The starting design is a 94-residue helical minibinder, modelled against an Hpt domain-containing protein from Alphaproteobacteria.

Target sequence: MPDKVIDFDHLEKYVAGDDALRDEILEIFTEQVDNLIQQFDVFQPDEGWKNTAHTLKGAARGVGAWNLGKLCEEAEKMVGPAPAKQEARATALVSLRHLARAAAEEANSLRMAEAG

Starting binder: SFYMEGLTPLDKKELALRLKMAKIMAEIIEGLKKLGIEIDQEKVTDDYIEQVADKLENGPNAEEASEKYGDLLEELKELNAELKEVIAAIEAEN

The binder's first helix forms the middle of the interface, where Glu14, Leu15, Arg18, Leu19 and Ala22 lie along the target helix from Gln86 to Arg97. On one side, binder residues Met25, Glu42, Val44, Thr45 and Tyr48 meet the target loop from Asp41 to Pro45. On the other, the binder's N-terminal stretch reaches target Leu71, Thr91 and His98, and the end of its third helix meets target Arg97 and Arg101. Every structure and binding effect here comes from computation, not experiment.

## Round 1: Phe2 and Arg18

If the binder takes glutamine in place of Phe2 and isoleucine in place of Arg18, its complex is predicted to form far less readily. Phe2 has no steady target contact, whereas Arg18 lies against target Val42, Ala90 and Leu93. The variant has no reliable pose, so I can only infer that short, branched isoleucine fails to cover that patch. The starting design remains the running best.

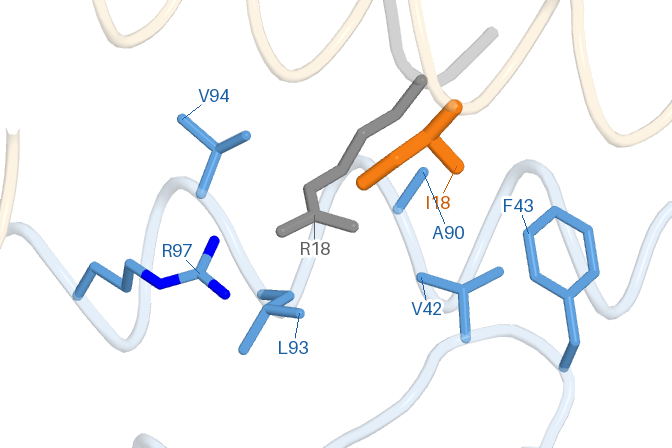
Isoleucine in place of Arg18 near target Val42, Ala90 and Leu93, with the old side chain gray, the new one orange and target residues blue. Dashes in these pictures mark polar contacts in a single prediction; the text counts only contacts that most of the models share.

## Round 2: Phe2 and Leu15

By the model's reckoning, the variant with asparagine in place of Phe2 and glutamate in place of Leu15 is a weaker binder than the running best. Leu15 covers target Thr91 and Val94, a largely nonpolar surface where a carboxylate would be costly to bury. That is the likely trouble, though the replacements come together and the new pose is uncertain.

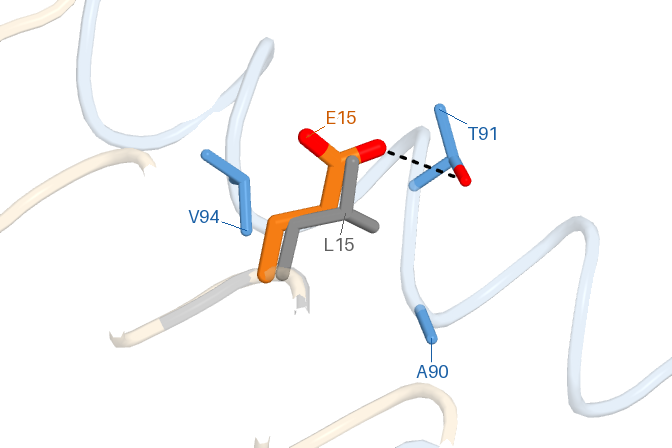
Glutamate in place of Leu15, beside target Thr91 and Val94.

## Round 3: Leu15

With valine in place of Leu15, the computed complex is much less stable. No dependable pose emerges, but this single replacement shows that being hydrophobic is not enough. Valine is shorter and less comfortable in a helix, so it probably cannot match leucine's fit against target Thr91 and Val94.

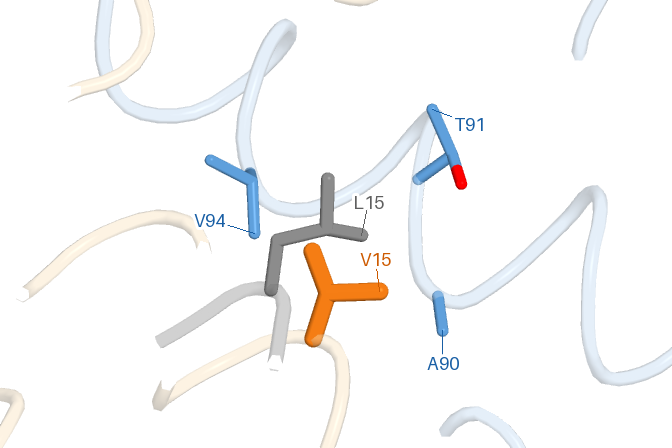
Valine in place of Leu15, with target Ala90, Thr91 and Val94.

## Round 4: Val44

Predicted binding with glycine in place of Val44 worsens. The valine sits in a binder loop, resting on target Asp41 and Gln44. Glycine removes that side chain and may loosen the loop, though the variant cannot be placed well enough to check.

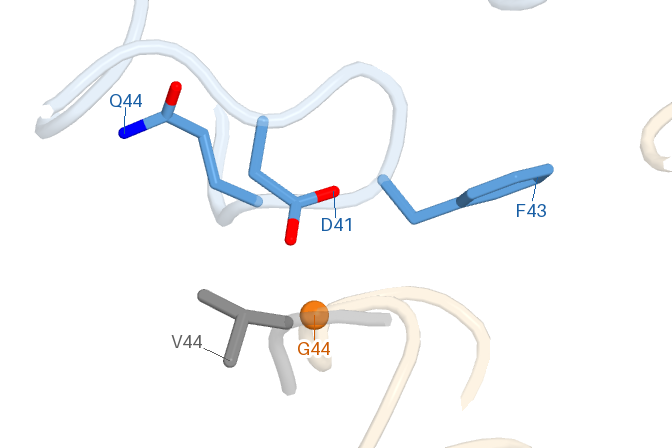
Glycine in place of Val44, near target Asp41 and Gln44.

## Round 5: Glu14 and Val44

With aspartate in place of Glu14 and serine in place of Val44, the design is expected to rank far below the running best as a binder. Glu14 touches target Val94 and forms a salt bridge with target Arg97. Aspartate keeps the charge with less reach, while serine offers the target loop less surface than valine. With the new pose unresolved, either could be responsible.

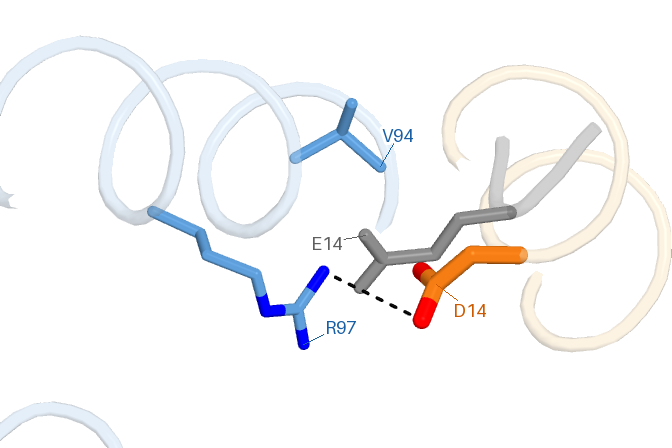
Aspartate in place of Glu14, with target Val94 and Arg97.

## Round 6: Arg18 and Glu91

Glutamine in place of Arg18, together with alanine in place of Glu91, appears detrimental to modelled binding. Glutamine removes a positive charge close to target Arg97, but has less chain to lay over target Val42, Ala90 and Leu93. Alanine gives up Glu91's salt bridge to that same arginine. These costs plausibly outweigh any relief from repulsion, although there is no trustworthy pose to inspect.

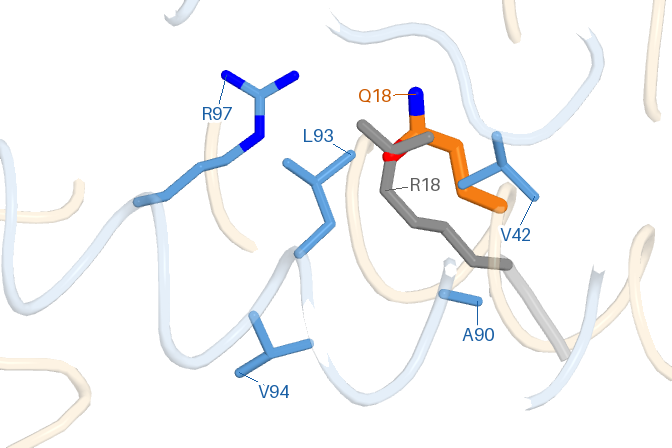
Glutamine in place of Arg18, among target Val42, Ala90, Leu93 and Arg97.

## Round 7: Asp11 and Val44

If the binder takes glutamate in place of Asp11 and aspartate in place of Val44, the complex is predicted to form more readily. Glu11 keeps the hydrogen bond to target His98, now also rests against that residue, and reaches target Arg101 for a salt bridge. Asp44 still touches target Asp41 but loses target Gln44, and binder Tyr3 slips off target Asn67.

The extra reach at position 11 is the easier explanation, since Asp44 brings like charges together, but neither replacement is tested alone. Both are carried into the new running best.

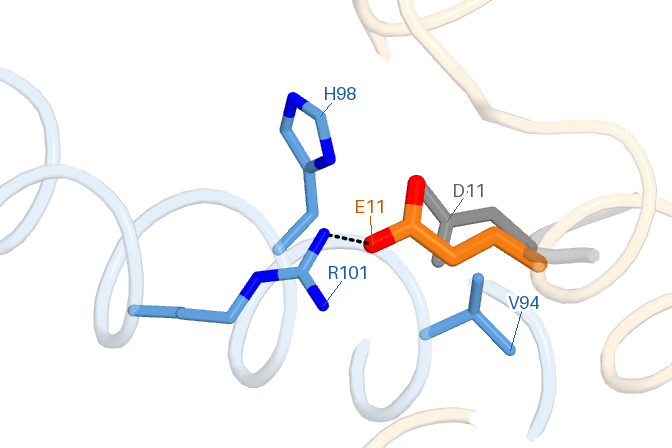
Glutamate in place of Asp11, with target His98 and Arg101.

## Round 8: Glu11 and Asp44

The model rates the variant with aspartate in place of Glu11 and serine in place of Asp44 a far weaker binder than the running best. Its pose is unclear, but shortening residue 11 presumably forfeits the bridge to target Arg101. This sequence is just the starting design with Ser44, so a drop larger than the preceding gain suggests that serine also suits the spot beside target Asp41 poorly.

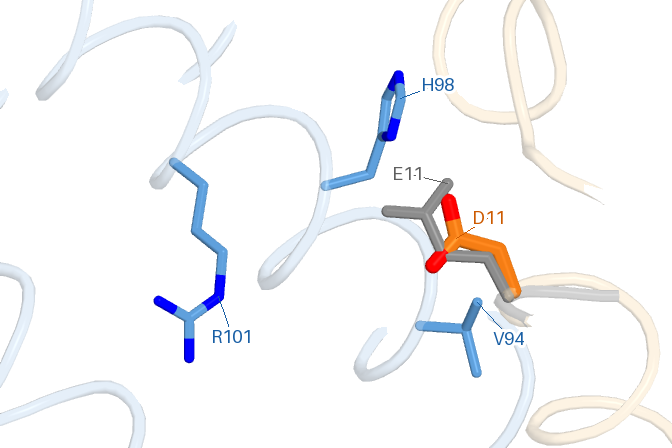
Aspartate in place of Glu11, near target Val94, His98 and Arg101.

## Round 9: Leu19 and Ile90

Once alanine stands in place of Leu19 and methionine in place of Ile90, the modelled complex is much less stable. Leu19 leans on target Glu87, while Ile90 only grazes target Arg97 and Arg101. Those modest contacts do not explain so large a loss, and the variant yields no convincing pose.

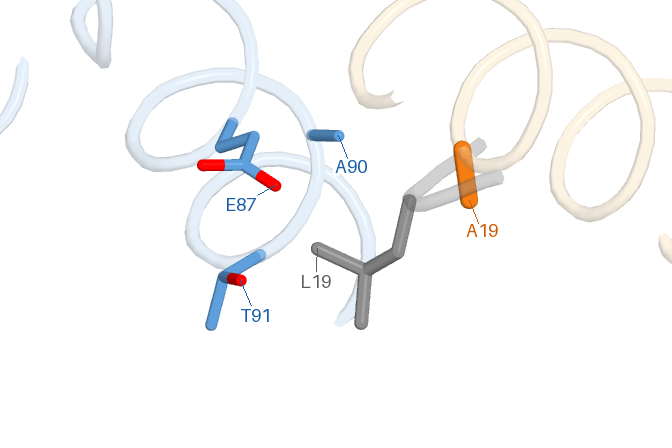
Alanine in place of Leu19, with target Glu87, Ala90 and Thr91.

## Round 10: Ala22

Computed binding with valine in place of Ala22 improves greatly. Alanine touches only target Gln86, whereas valine also reaches target Phe43, apparently filling spare room between the target's helix and loop. Nearby, binder Arg18 settles against target Val42, binder Ala26 meets target Pro83, and binder Leu19 shifts from target Glu87 to Ala90. Val22 joins the running best.

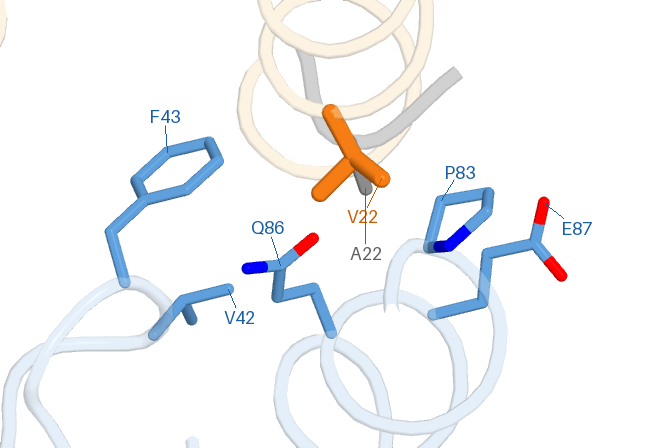
Valine in place of Ala22, with target Phe43, Pro83 and Gln86.

## Round 11: Glu14 and Met21

With arginine in place of Glu14 and phenylalanine in place of Met21, the binder is predicted to rank far below the running best. Arginine puts a positive charge where glutamate paired with target Arg97, making repulsion the obvious suspect. Met21 only brushes target Phe43, but a rigid ring there could also interfere. The modelled pose is too uncertain to decide.

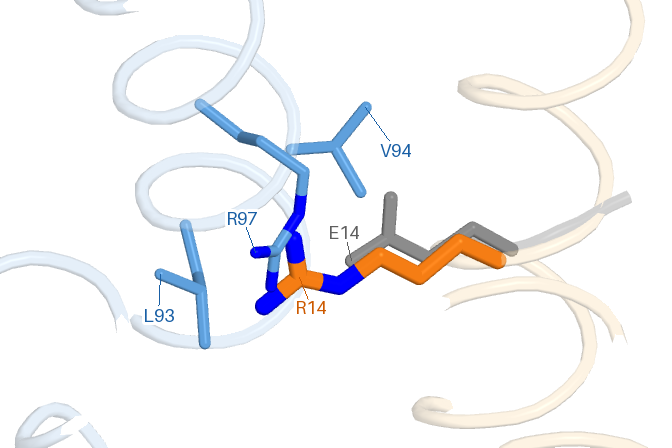
Arginine in place of Glu14 near target Val94 and Arg97, with the variant laid onto the earlier design's pose.

## Round 12: Val22

Leucine in place of Val22 appears strongly detrimental to predicted binding. It keeps target Phe43 and Gln86 and adds Glu87, yet binder Leu15, Leu19 and Ala26 lose target Thr91, Ala90 and Pro83, respectively. My reading is that leucine overfills the space that valine fits.

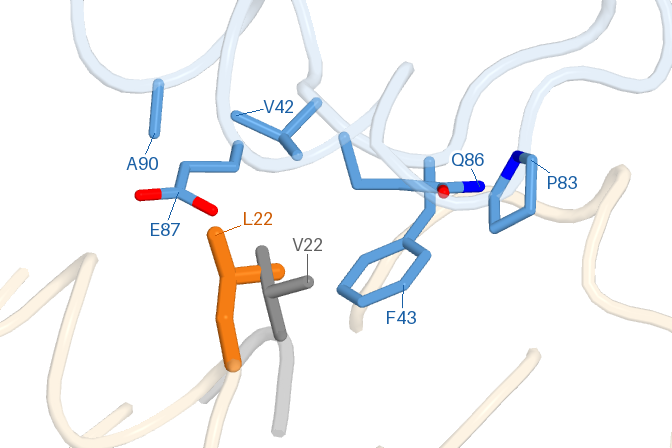
Leucine in place of Val22, among target Phe43, Gln86 and Glu87.

## Round 13: Arg18 and Tyr48

If the binder takes tyrosine in place of Arg18 and leucine in place of Tyr48, the complex is expected to form about as readily. Tyr18 covers arginine's patch, adds target Val94, and hydrogen bonds to target Arg97. Leu48 keeps the contact with target Phe43.

Elsewhere, binder Tyr3, Leu19 and Asp44 pick up target Ser95, Glu87 and Gln44, respectively, while the contacts lost in round 12 disappear again. Gains and losses may cancel, and those losses evidently need not be decisive. Neither replacement is kept from this round.

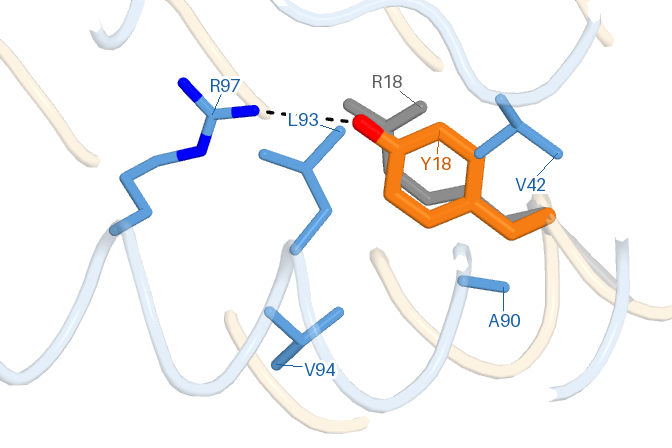
Tyrosine in place of Arg18, with target Val42, Leu93, Val94 and Arg97.

## Round 14: Arg18 and Gln41

By the model's estimate, glutamine in place of Arg18 plus glutamate in place of Gln41 makes a weaker binder than the running best. Gln18 retains target Ala90 but loses Val42 and Leu93, while binder position 41 makes no lasting contact in either form. Binder Leu19 regains target Glu87, and binder Ala26 leaves target Pro83. As in round 6, coverage at position 18 seems to matter more than removing its charge.

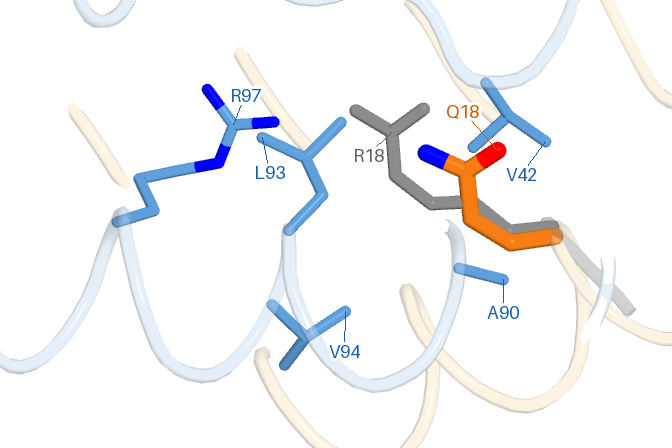
Glutamine in place of Arg18, beside target Val42, Ala90 and Leu93.

## Round 15: Glu93

With glutamine in place of Glu93, the predicted complex is about equally stable. A backbone hydrogen bond to target Arg101 fades to a glancing touch, while binder Tyr3 gains contact with target Leu99. The charge at this peripheral position seems dispensable, and the running best is unchanged.

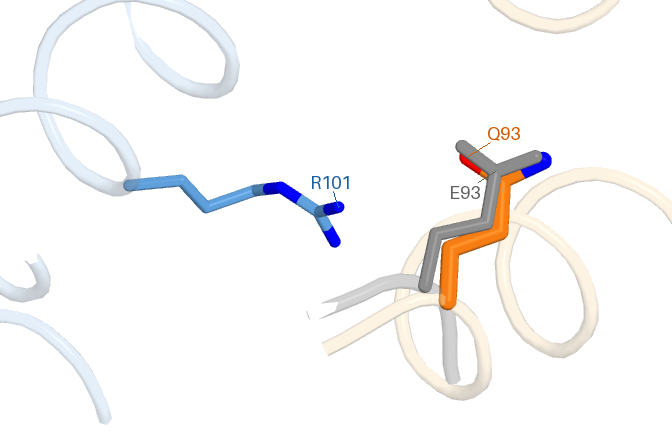
Glutamine in place of Glu93, next to target Arg101.

## Round 16: Leu19 and Tyr48

Modelled binding with lysine in place of Leu19 and leucine in place of Tyr48 improves. Leu19 rests on target Ala90, whereas Lys19 merely skims Ala90 and Thr91, and Leu48 sits on target Phe43 as tyrosine does. The contacts do not explain the gain. Lysine might benefit from the nearby negative charge of target Glu87, but no salt bridge appears. Both replacements enter the running best.

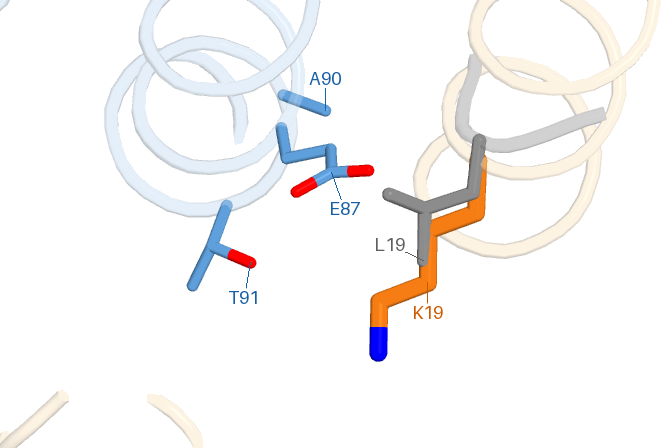
Lysine in place of Leu19, near target Glu87, Ala90 and Thr91.

## Round 17: Lys19 and Glu42

With glycine in place of Lys19 and phenylalanine in place of Glu42, the design is predicted to rank below the running best as a binder. Gly19 has no steady target contact and may destabilize its helix. Phe42 trades glutamate's contact with target Pro45 for one with target Phe43. Binder Ala26 loses target Pro83, and although binder Asp44 no longer crowds the charge of target Asp41, any relief is apparently too small.

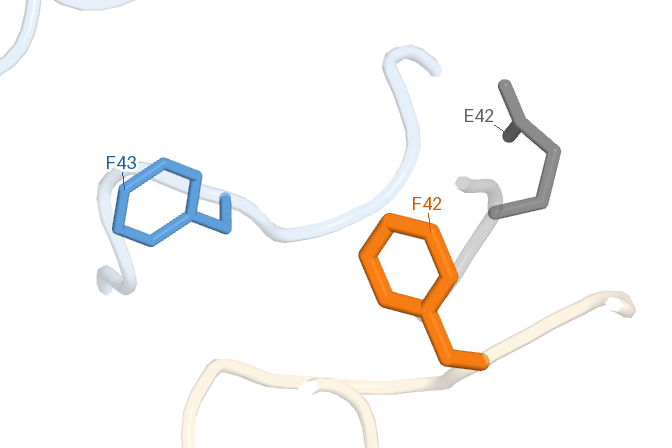
Phenylalanine in place of Glu42 beside target Phe43, with the old binder laid onto the new pose.

## The overall best design

The best design comes from round 16 and is predicted to bind far better than the start. Its replacements leave it with Glu11, Lys19, Val22, Asp44 and Leu48.

Final binder: SFYMEGLTPLEKKELALRKKMVKIMAEIIEGLKKLGIEIDQEKDTDDLIEQVADKLENGPNAEEASEKYGDLLEELKELNAELKEVIAAIEAEN

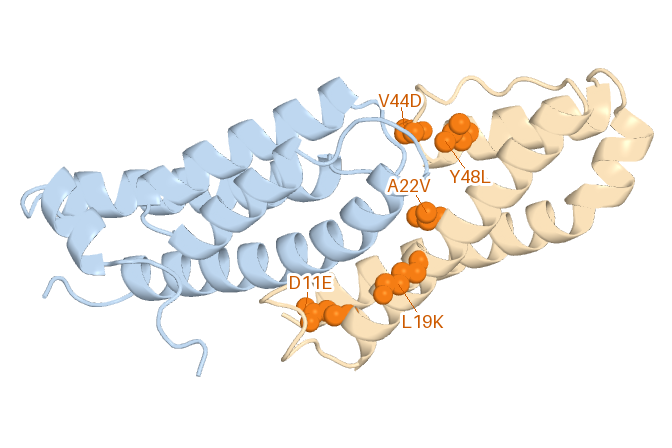
The whole final complex, with the target pale blue, the binder pale orange and side chains that differ from the start as orange spheres.

## What this target wants

The predictions favor closely sized side chains along the binder's first helix. That means leucine at 15 over target Thr91 and Val94, and valine at 22 against target Gln86, the clearest single gain. Position 18 seems to need enough length to span target Val42, Ala90 and Leu93, which arginine and tyrosine both supply.

Around that core, they favor binder glutamates at 14 and 91 paired with target Arg97, and at 11 against target His98, although Glu11's bridge to target Arg101 is absent from the final model. Binder Met25, Thr45 and Leu48 cover target Phe43, and Thr45 hydrogen bonds to target Asp41, but positions 25 and 45 are never varied. Glu11, Lys19, Asp44 and Leu48 each arrive as half of a pair, so their individual value is uncertain.

The predictions argue most directly against valine at binder position 15 and leucine at 22, and also against glycine at 44. Paired replacements further caution against a charge at 15, a shortened or reversed charge at 14, isoleucine or glutamine at 18, very small residues at 19, and serine at 44.